Fitting a two-helix minibinder to the ribonuclease VapC

How does a small protein cover a surface that is part oily and part charged? This site on VapC, a ribonuclease from Streptomyces, mixed leucines, valines and phenylalanines with both basic and acidic side chains. A binder had to bury the nonpolar groups without stranding the charges away from water.

The target sequence was: MSMAAYLIDTSALVRILKRPARALWEKPLEEGLIARCPLTEVEFLYSARNAEDRAELVRDLDAVFGWTPLDDRAVTRAWDVQRELTEKGRHRCAGAVDLLVAATAELQGLTVLHYDNDFETIASVTGQPTQWLAAPGTL

The starting binder, 72 residues long, was: MKPIKDMTLAEQKARYEDVMAPLQAAFAEEDEEQAKSDDSEPEQAKKYLRIAAQGINLLRELYKAIKEEEAQ

Here is the predicted structure of the unmutated complex.
């Protein structure tokens, strides 16, 4: 059974272990409450320098974060949310990866942990729970 | 050295803190290095991630050892 309550996106992942966010989130990390999904992992692994570095990063990510698979229904949900954003003139506020991460979190009952206002824009349509890693503008 | 199963809660907390103190020192050292660095955010995150992974793996080994002794 998964213990996760949060699905972390890339904007939060690159910041969560630095001050000041580290102090806020170290206990949830120790408790296994923060998961990543395949899209966030693939985005982060773009920074790998070579195959050995990538393998080390995969092991490190697996040690620190739980795992949530991409939801089968996420593409259809992301498509629908993008349509609704477009009807409100806000379609350029959320890219494909953000929409898919948000859809997976919504469908899996996880709170998106982020530092990117685009997830608040998505939530204005979906009503799903989101959490800023830290107060906006403080990192 | 006292077996884990014979430890009080206070002693178990002390063992946790003995694992955590070197890791907190490693984070503090990395904070100082990053203050002098022009690394990108992903490069910074990779370095902190390594430290966090080591700490969490050590905590898991501690909790596994406690659990195995409790099962005896």
């Amino acid at each position: 059974m998964s213990m996760a309550a949060y699905l972390i996106d890339t904007s939060a992942l690159v910041r969560i272990l630095k001050r000041p966010a580290r102090a806020l989130w170290e206990k949830p990390l120790e408790e296994g409450l923060i998961a990543r999904c395949p899209l966030t992992e693939v985005e982060f692994l773009y920074s790998a320098r070579n195959a050995e570095d990538r393998a080390e990063l995969v092991r490190d990510l697996d040690a620190v974060f739980g795992w949530t698979p991409l939801d089968d229904r996420a593409v259809t949900r992301a498509w629908d949310v993008q349509r609704e954003l477009t009807e409100k003139g806000r379609h350029r506020c959320a890219g494909a990866v953000d929409l898919l991460v948000a859809a997976t979190a919504e469908l899996q009952g996880l709170t998106v942990l982020h530092y990117d206002n685009d997830f608040e824009t998505i939530a204005s349509v979906t009503g799903q729970p989101t959490q800023w890693l830290a107060a906006p503008g403080t990192l | 050295m006292k077996p884990i199963k014979d430890m009080t809660l206070a002693e178990q907390k002390a063992r946790y803190e003995d694992v955590m103190a070197p890791l907190q020192a490693a984070f503090a050292e990395e904070d100082e290095e990053q203050a002098k660095s022009d690394d990108s955010e992903p490069e910074q995150a990779k370095k902190y991630l390594r430290i966090a992974a080591q700490g969490i793996n050590l905590l898991r080994e501690l909790y596994k050892a406690i659990k195995e002794e409790e099962a005896q």

Structures and outcomes alike were computed, so every effect on binding reflects a prediction model's assessment of the interface, with nothing measured. The binder's second helix made most of the contacts. At each step a script made substitutions in the parent sequence, the best binder so far, which was replaced only when a variant beat it.

The first step, R to D at position 50 with A to E at position 53, was predicted to destabilize the complex severely. No reliable binding mode emerged. The binder's R50 had formed salt bridges with the target's E56 and D60, and its A53 had rested against that same aspartate. Two new carboxylates facing this acidic patch probably repelled it.

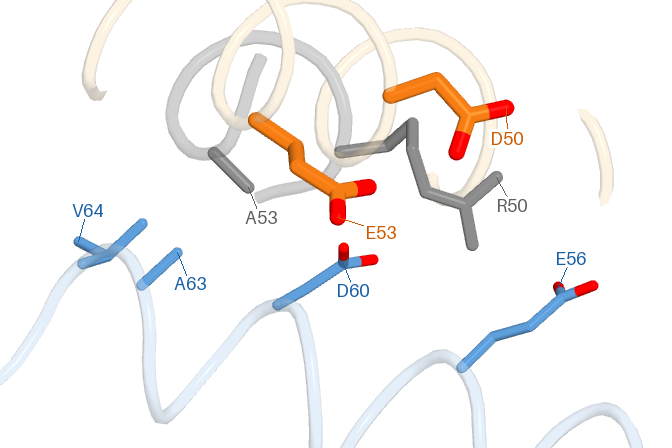
Binder positions 50 (R to D) and 53 (A to E) near target E56, D60, A63 and V64, overlaid on the parent pose, with old side chains gray, new ones orange and target residues blue. Each close-up shows one of several predicted models, with close polar atoms joined by dashes; the text goes by what most predictions agree on, which may be fewer bonds.

With E to Y at position 41 and R to M at position 50, predicted binding was reduced. The tyrosine lay against the target's V14 and R15 but gave up the glutamate's salt bridge to R15. Methionine only grazed the target's D60. Ion pairs vanished at both positions, and either loss could have mattered.

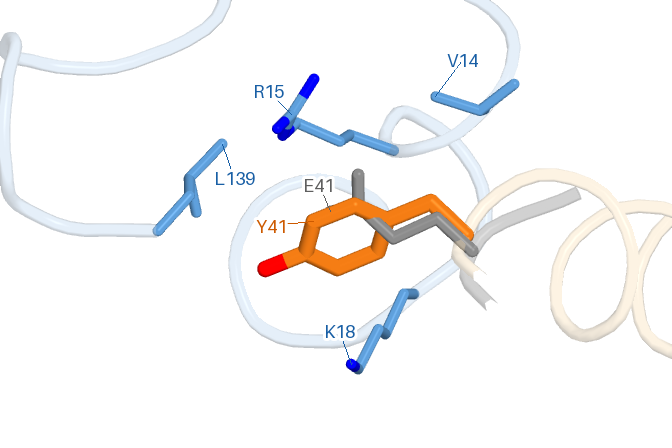
E to Y at binder position 41, beside target V14, R15 and K18.

Next came P to A at position 42 and L to Y at position 49, which were predicted to stabilize the complex. Position 42 hardly met the target either way. At 49, leucine had touched the target's L17, D60, L61 and V64. Tyrosine left D60, kept the others, reached L13 and F65, and hydrogen-bonded to the L13 backbone. Fuller occupation of this hydrophobic pocket was the likely benefit, though the alanine may have contributed. This variant became the parent sequence.

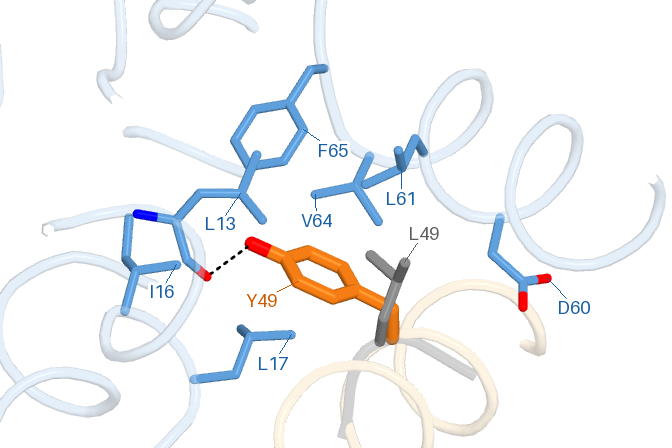
L to Y at binder position 49, among target L13, L17, L61, V64 and F65.

Changing A to T at position 45 and Y to P at position 49 gave what was expected to be a much weaker binder, with no dependable placement on the target. Proline could neither fill the tyrosine's pocket nor donate a helical backbone hydrogen bond. Threonine may also have crowded the target's V14 and F44, where alanine had fitted.

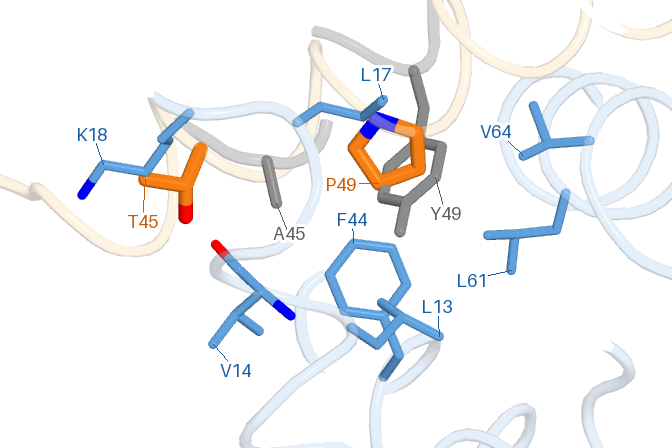
Binder positions 45 (A to T) and 49 (Y to P), overlaid on the parent pose near target L13, V14, L17 and F44.

A to E at position 42, together with N to K at position 57, was far inferior by the score. Both original residues had been at the fringe of the interface. The binder now sat differently, its lysine pairing with the target's E56 and its new glutamate lying near the target's E43, a like charge. A new salt bridge in a different pose was no guarantee of progress.

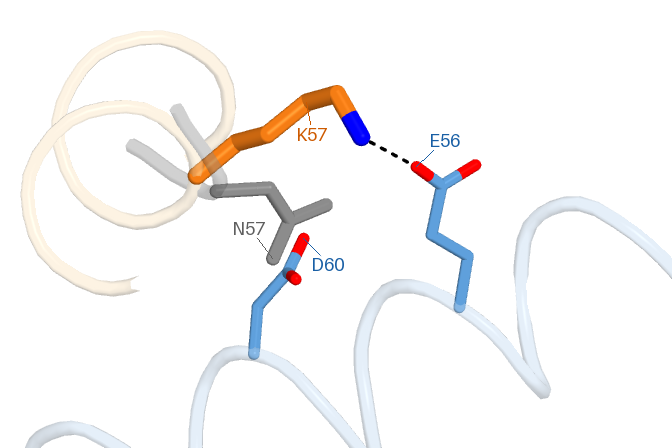
N to K at binder position 57 near target E56 and D60, with the old binder overlaid on the new pose.

Predicted binding fell with K to N at position 46 and I to L at position 56. The lysine had formed a salt bridge with the target's D53 and a hydrogen bond to its S47 backbone, whereas the shorter, neutral asparagine kept only the contact with L57. Leucine still met the target's E30 and V64, trading A63 for L29. The lost lysine interactions seemed the likelier cause.

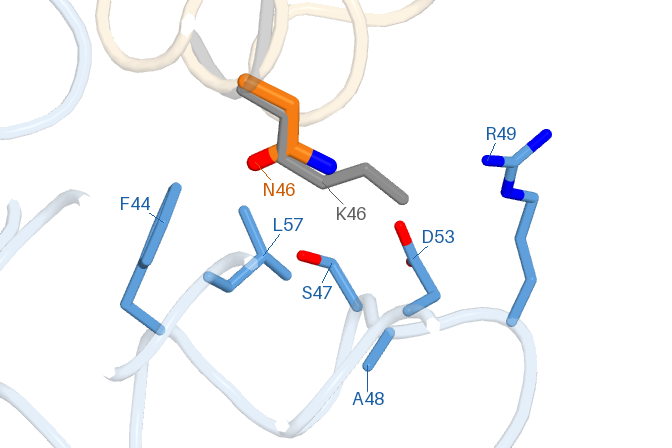
K to N at binder position 46, near target S47, R49, D53 and L57.

Y to F at position 48 and R to W at position 50 left predicted binding essentially unchanged, and the parent sequence stayed. Phenylalanine covered the target's L17 and K18 as tyrosine had. Tryptophan lost both salt bridges but lay across the target's E56 and D60 and hydrogen-bonded to E56. A positive charge was apparently dispensable here if the replacement kept the contact.

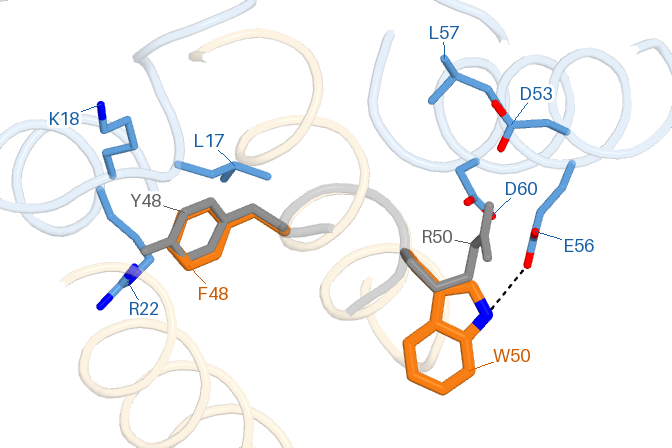
Binder positions 48 (Y to F) and 50 (R to W), with target L17, K18, E56 and D60.

The combination of D to G at position 31 and R to Q at position 50 was predicted to destabilize the complex greatly. The aspartate, on the first helix, had bridged the target's R19 and R22, while glycine made no lasting contact and may have loosened the helix. Glutamine merely brushed the target's E56 and D60. Two separate attachments had weakened at once.

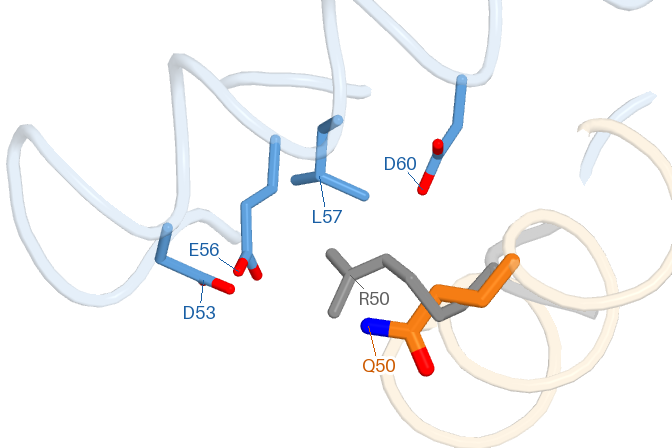
R to Q at binder position 50, facing target D53, E56, L57 and D60.

F to M at position 27 with E to Q at position 43 came out about level by the score and was not kept. Methionine took over the ring's contact with the target's R22. Glutamine exchanged a salt bridge with the target's R49 for a hydrogen bond to the S47 backbone, which the binder's K46 ceased to make. Both positions seemed to tolerate these replacements.

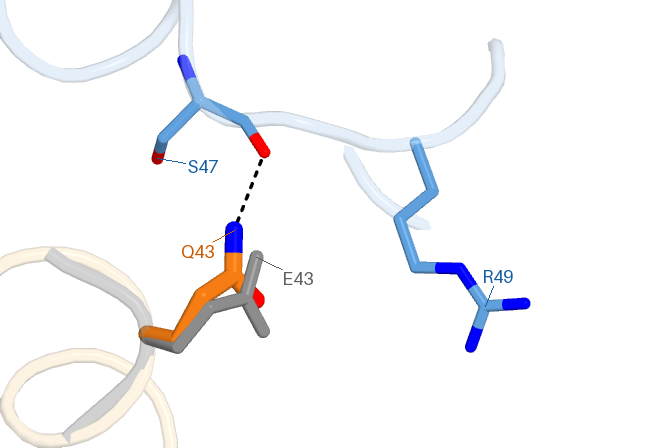
E to Q at binder position 43, beside target S47 and R49.

The variant with K to Y at position 46 and Y to W at position 49 was expected to be a weaker binder. Tryptophan kept the hydrogen bond to the target's L13 backbone and gained F44 while losing V64. The new tyrosine abandoned the target's D53 and S47 to hydrogen-bond with E56 and D60, and the binder's R50 lost its bridge to D60. Competition for those acids may have been costly.

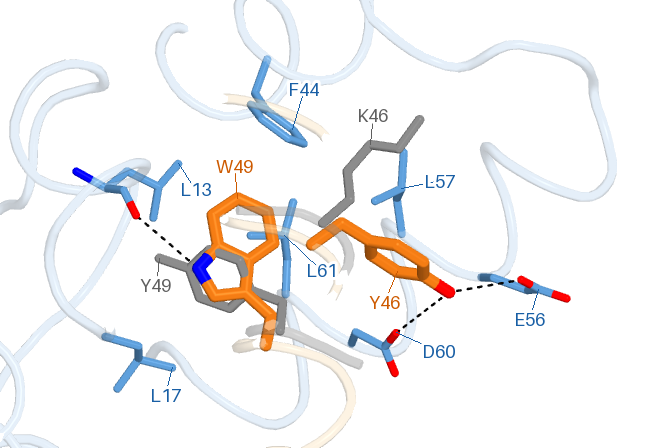
Binder positions 46 (K to Y) and 49 (Y to W), with target L13, F44, E56 and D60.

After Y to K at position 48 and Y to F at position 49, predicted binding was about the same, so the parent sequence remained. Lysine still touched the target's L17, though it approached the like-charged R22. Phenylalanine lacked the backbone hydrogen bond but kept the pocket contacts and added the target's I16 and F44. This suggested that filling the pocket mattered more than the hydroxyl.

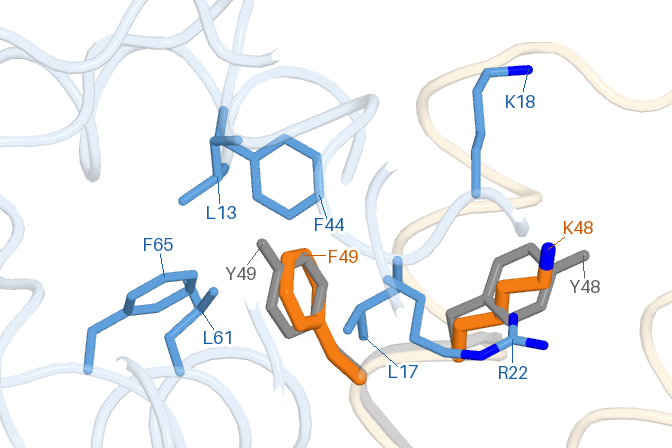
Binder positions 48 (Y to K) and 49 (Y to F), with target L13, L17, R22 and F65.

R to M at position 50 and A to M at position 53 reduced predicted binding sharply, leaving no trustworthy pose. The arginine's salt bridges were forfeited, and a long side chain replaced the alanine that had sat against the target's D60. Crowding at 53 was plausible, but it was not tested alone.

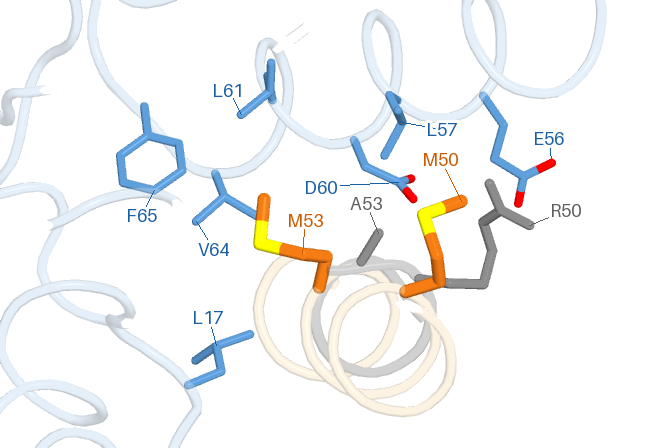
Binder positions 50 (R to M) and 53 (A to M), near target E56, L57, D60 and V64.

F to L at position 27 and A to F at position 45 proved far inferior by the score. Leucine still met the target's R22, and phenylalanine touched V14 and F44 just as alanine had, so the contacts offered little explanation. Since methionine had been tolerated at 27, the added bulk at 45 was the stronger suspect.

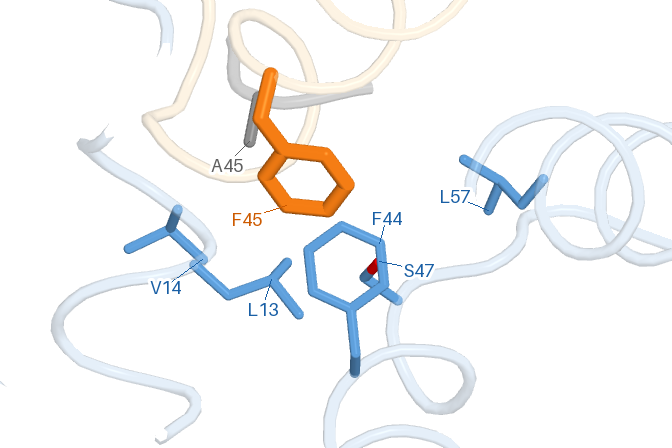
A to F at binder position 45, near target L13, V14 and F44.

A large predicted destabilization followed E to I at position 43 and K to E at position 46. The parent's salt bridges to the target's R49 and D53 disappeared, neither new residue held a steady contact, and the binder took up another pose. Reversing the charge opposite D53 would be expected to turn attraction into repulsion.

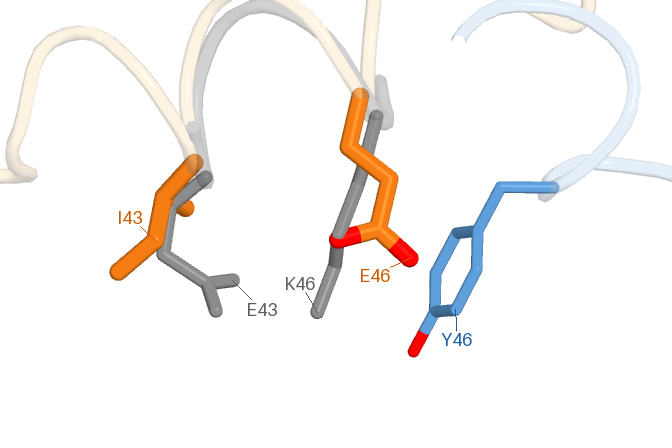
Binder positions 43 (E to I) and 46 (K to E) with the target's Y46, the old binder overlaid on the new pose.

K to W at position 46 and Y to E at position 48 produced what was expected to be a far weaker binder, which the model could not place with confidence. Tryptophan could not reproduce the ion pair with the target's D53, and glutamate offered little nonpolar surface to cover its L17. Either could have been responsible.

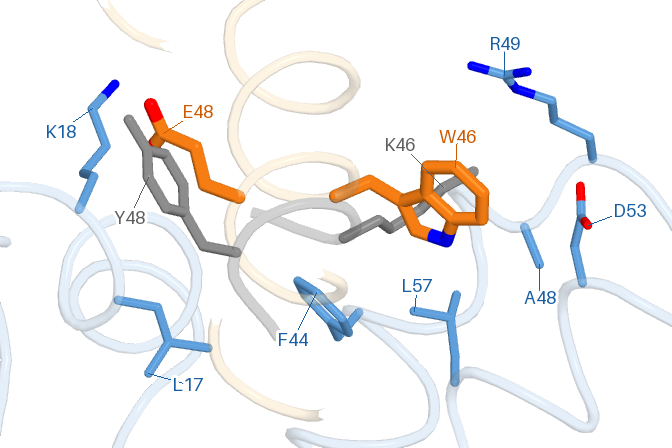
Binder positions 46 (K to W) and 48 (Y to E), overlaid on the parent pose near target L17, K18, D53 and L57.

Predicted binding held steady with Y to F at position 48 and N to K at position 57, and neither was retained. The ring again covered the target's L17 and K18, and lysine leaned on its A63, which asparagine had only skimmed. Tolerance of this lysine suggested that glutamate at binder position 42 had caused the earlier change of pose.

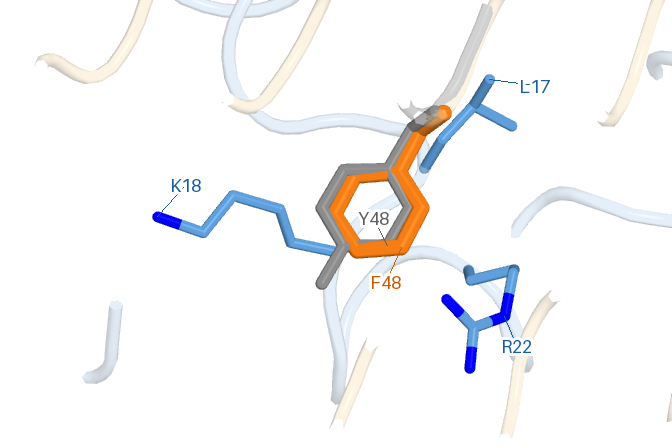
Y to F at binder position 48, beside target L17, K18 and R22.

With M to R at position 20 and Y to R at position 63, predicted binding was improved. Methionine had scarcely reached the target's E30, whereas arginine at 20 formed a salt bridge with E26. At 63, a hydrogen bond to the target's E31 gave way to a salt bridge with E30, with E31 still in contact. The binder's Q24 also gained a hydrogen bond to E26, while its Y16 lost one to K27. Both arginines plausibly complemented this acidic stretch, and their contributions could not be separated. Both were carried forward.

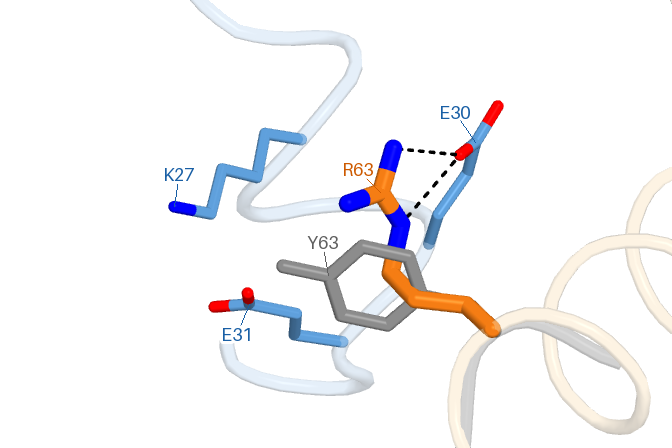
Y to R at binder position 63, near target K27, E30 and E31.

That variant was the best overall. It differed from the start by R20, A42, Y49 and R63, and had a confidently modelled interface and stronger predicted binding. Its sequence was: MKPIKDMTLAEQKARYEDVRAPLQAAFAEEDEEQAKSDDSEAEQAKKYYRIAAQGINLLRELRKAIKEEEAQ

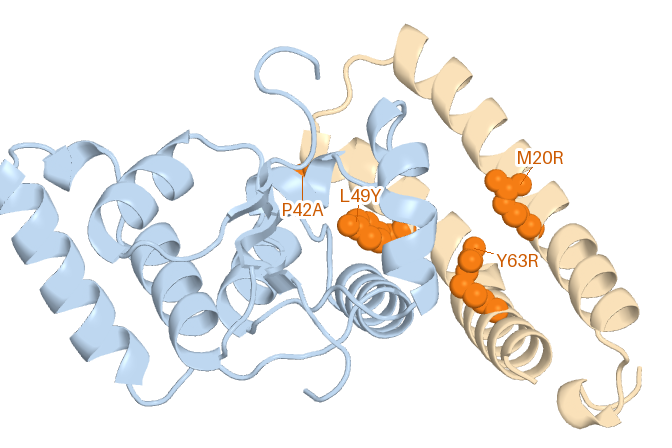
The whole final complex, with the target pale blue, the binder pale orange and side chains that differ from the start as orange spheres.

So what did this target want? The predictions favored tyrosine or phenylalanine at binder position 49, in the pocket lined by the target's L13, L17, L61, V64 and F65. They favored small alanines nearby at 45 and 53, and a side chain at 48 able to cover the target's L17.

Around that core, they favored matched charges: lysine at 46 for the target's D53, arginines at 20 and 63 for its E26 and E30, and acids at 31 and 41 for its R19, R22 and R15. Position 50 did best with arginine or tryptophan spanning the target's E56 and D60. The things to avoid were acids at binder positions 42, 46, 50 and 53, extra bulk at 45 and 53, and proline at 49. Because every substitution came with a partner, these preferences remained inferences from paired changes.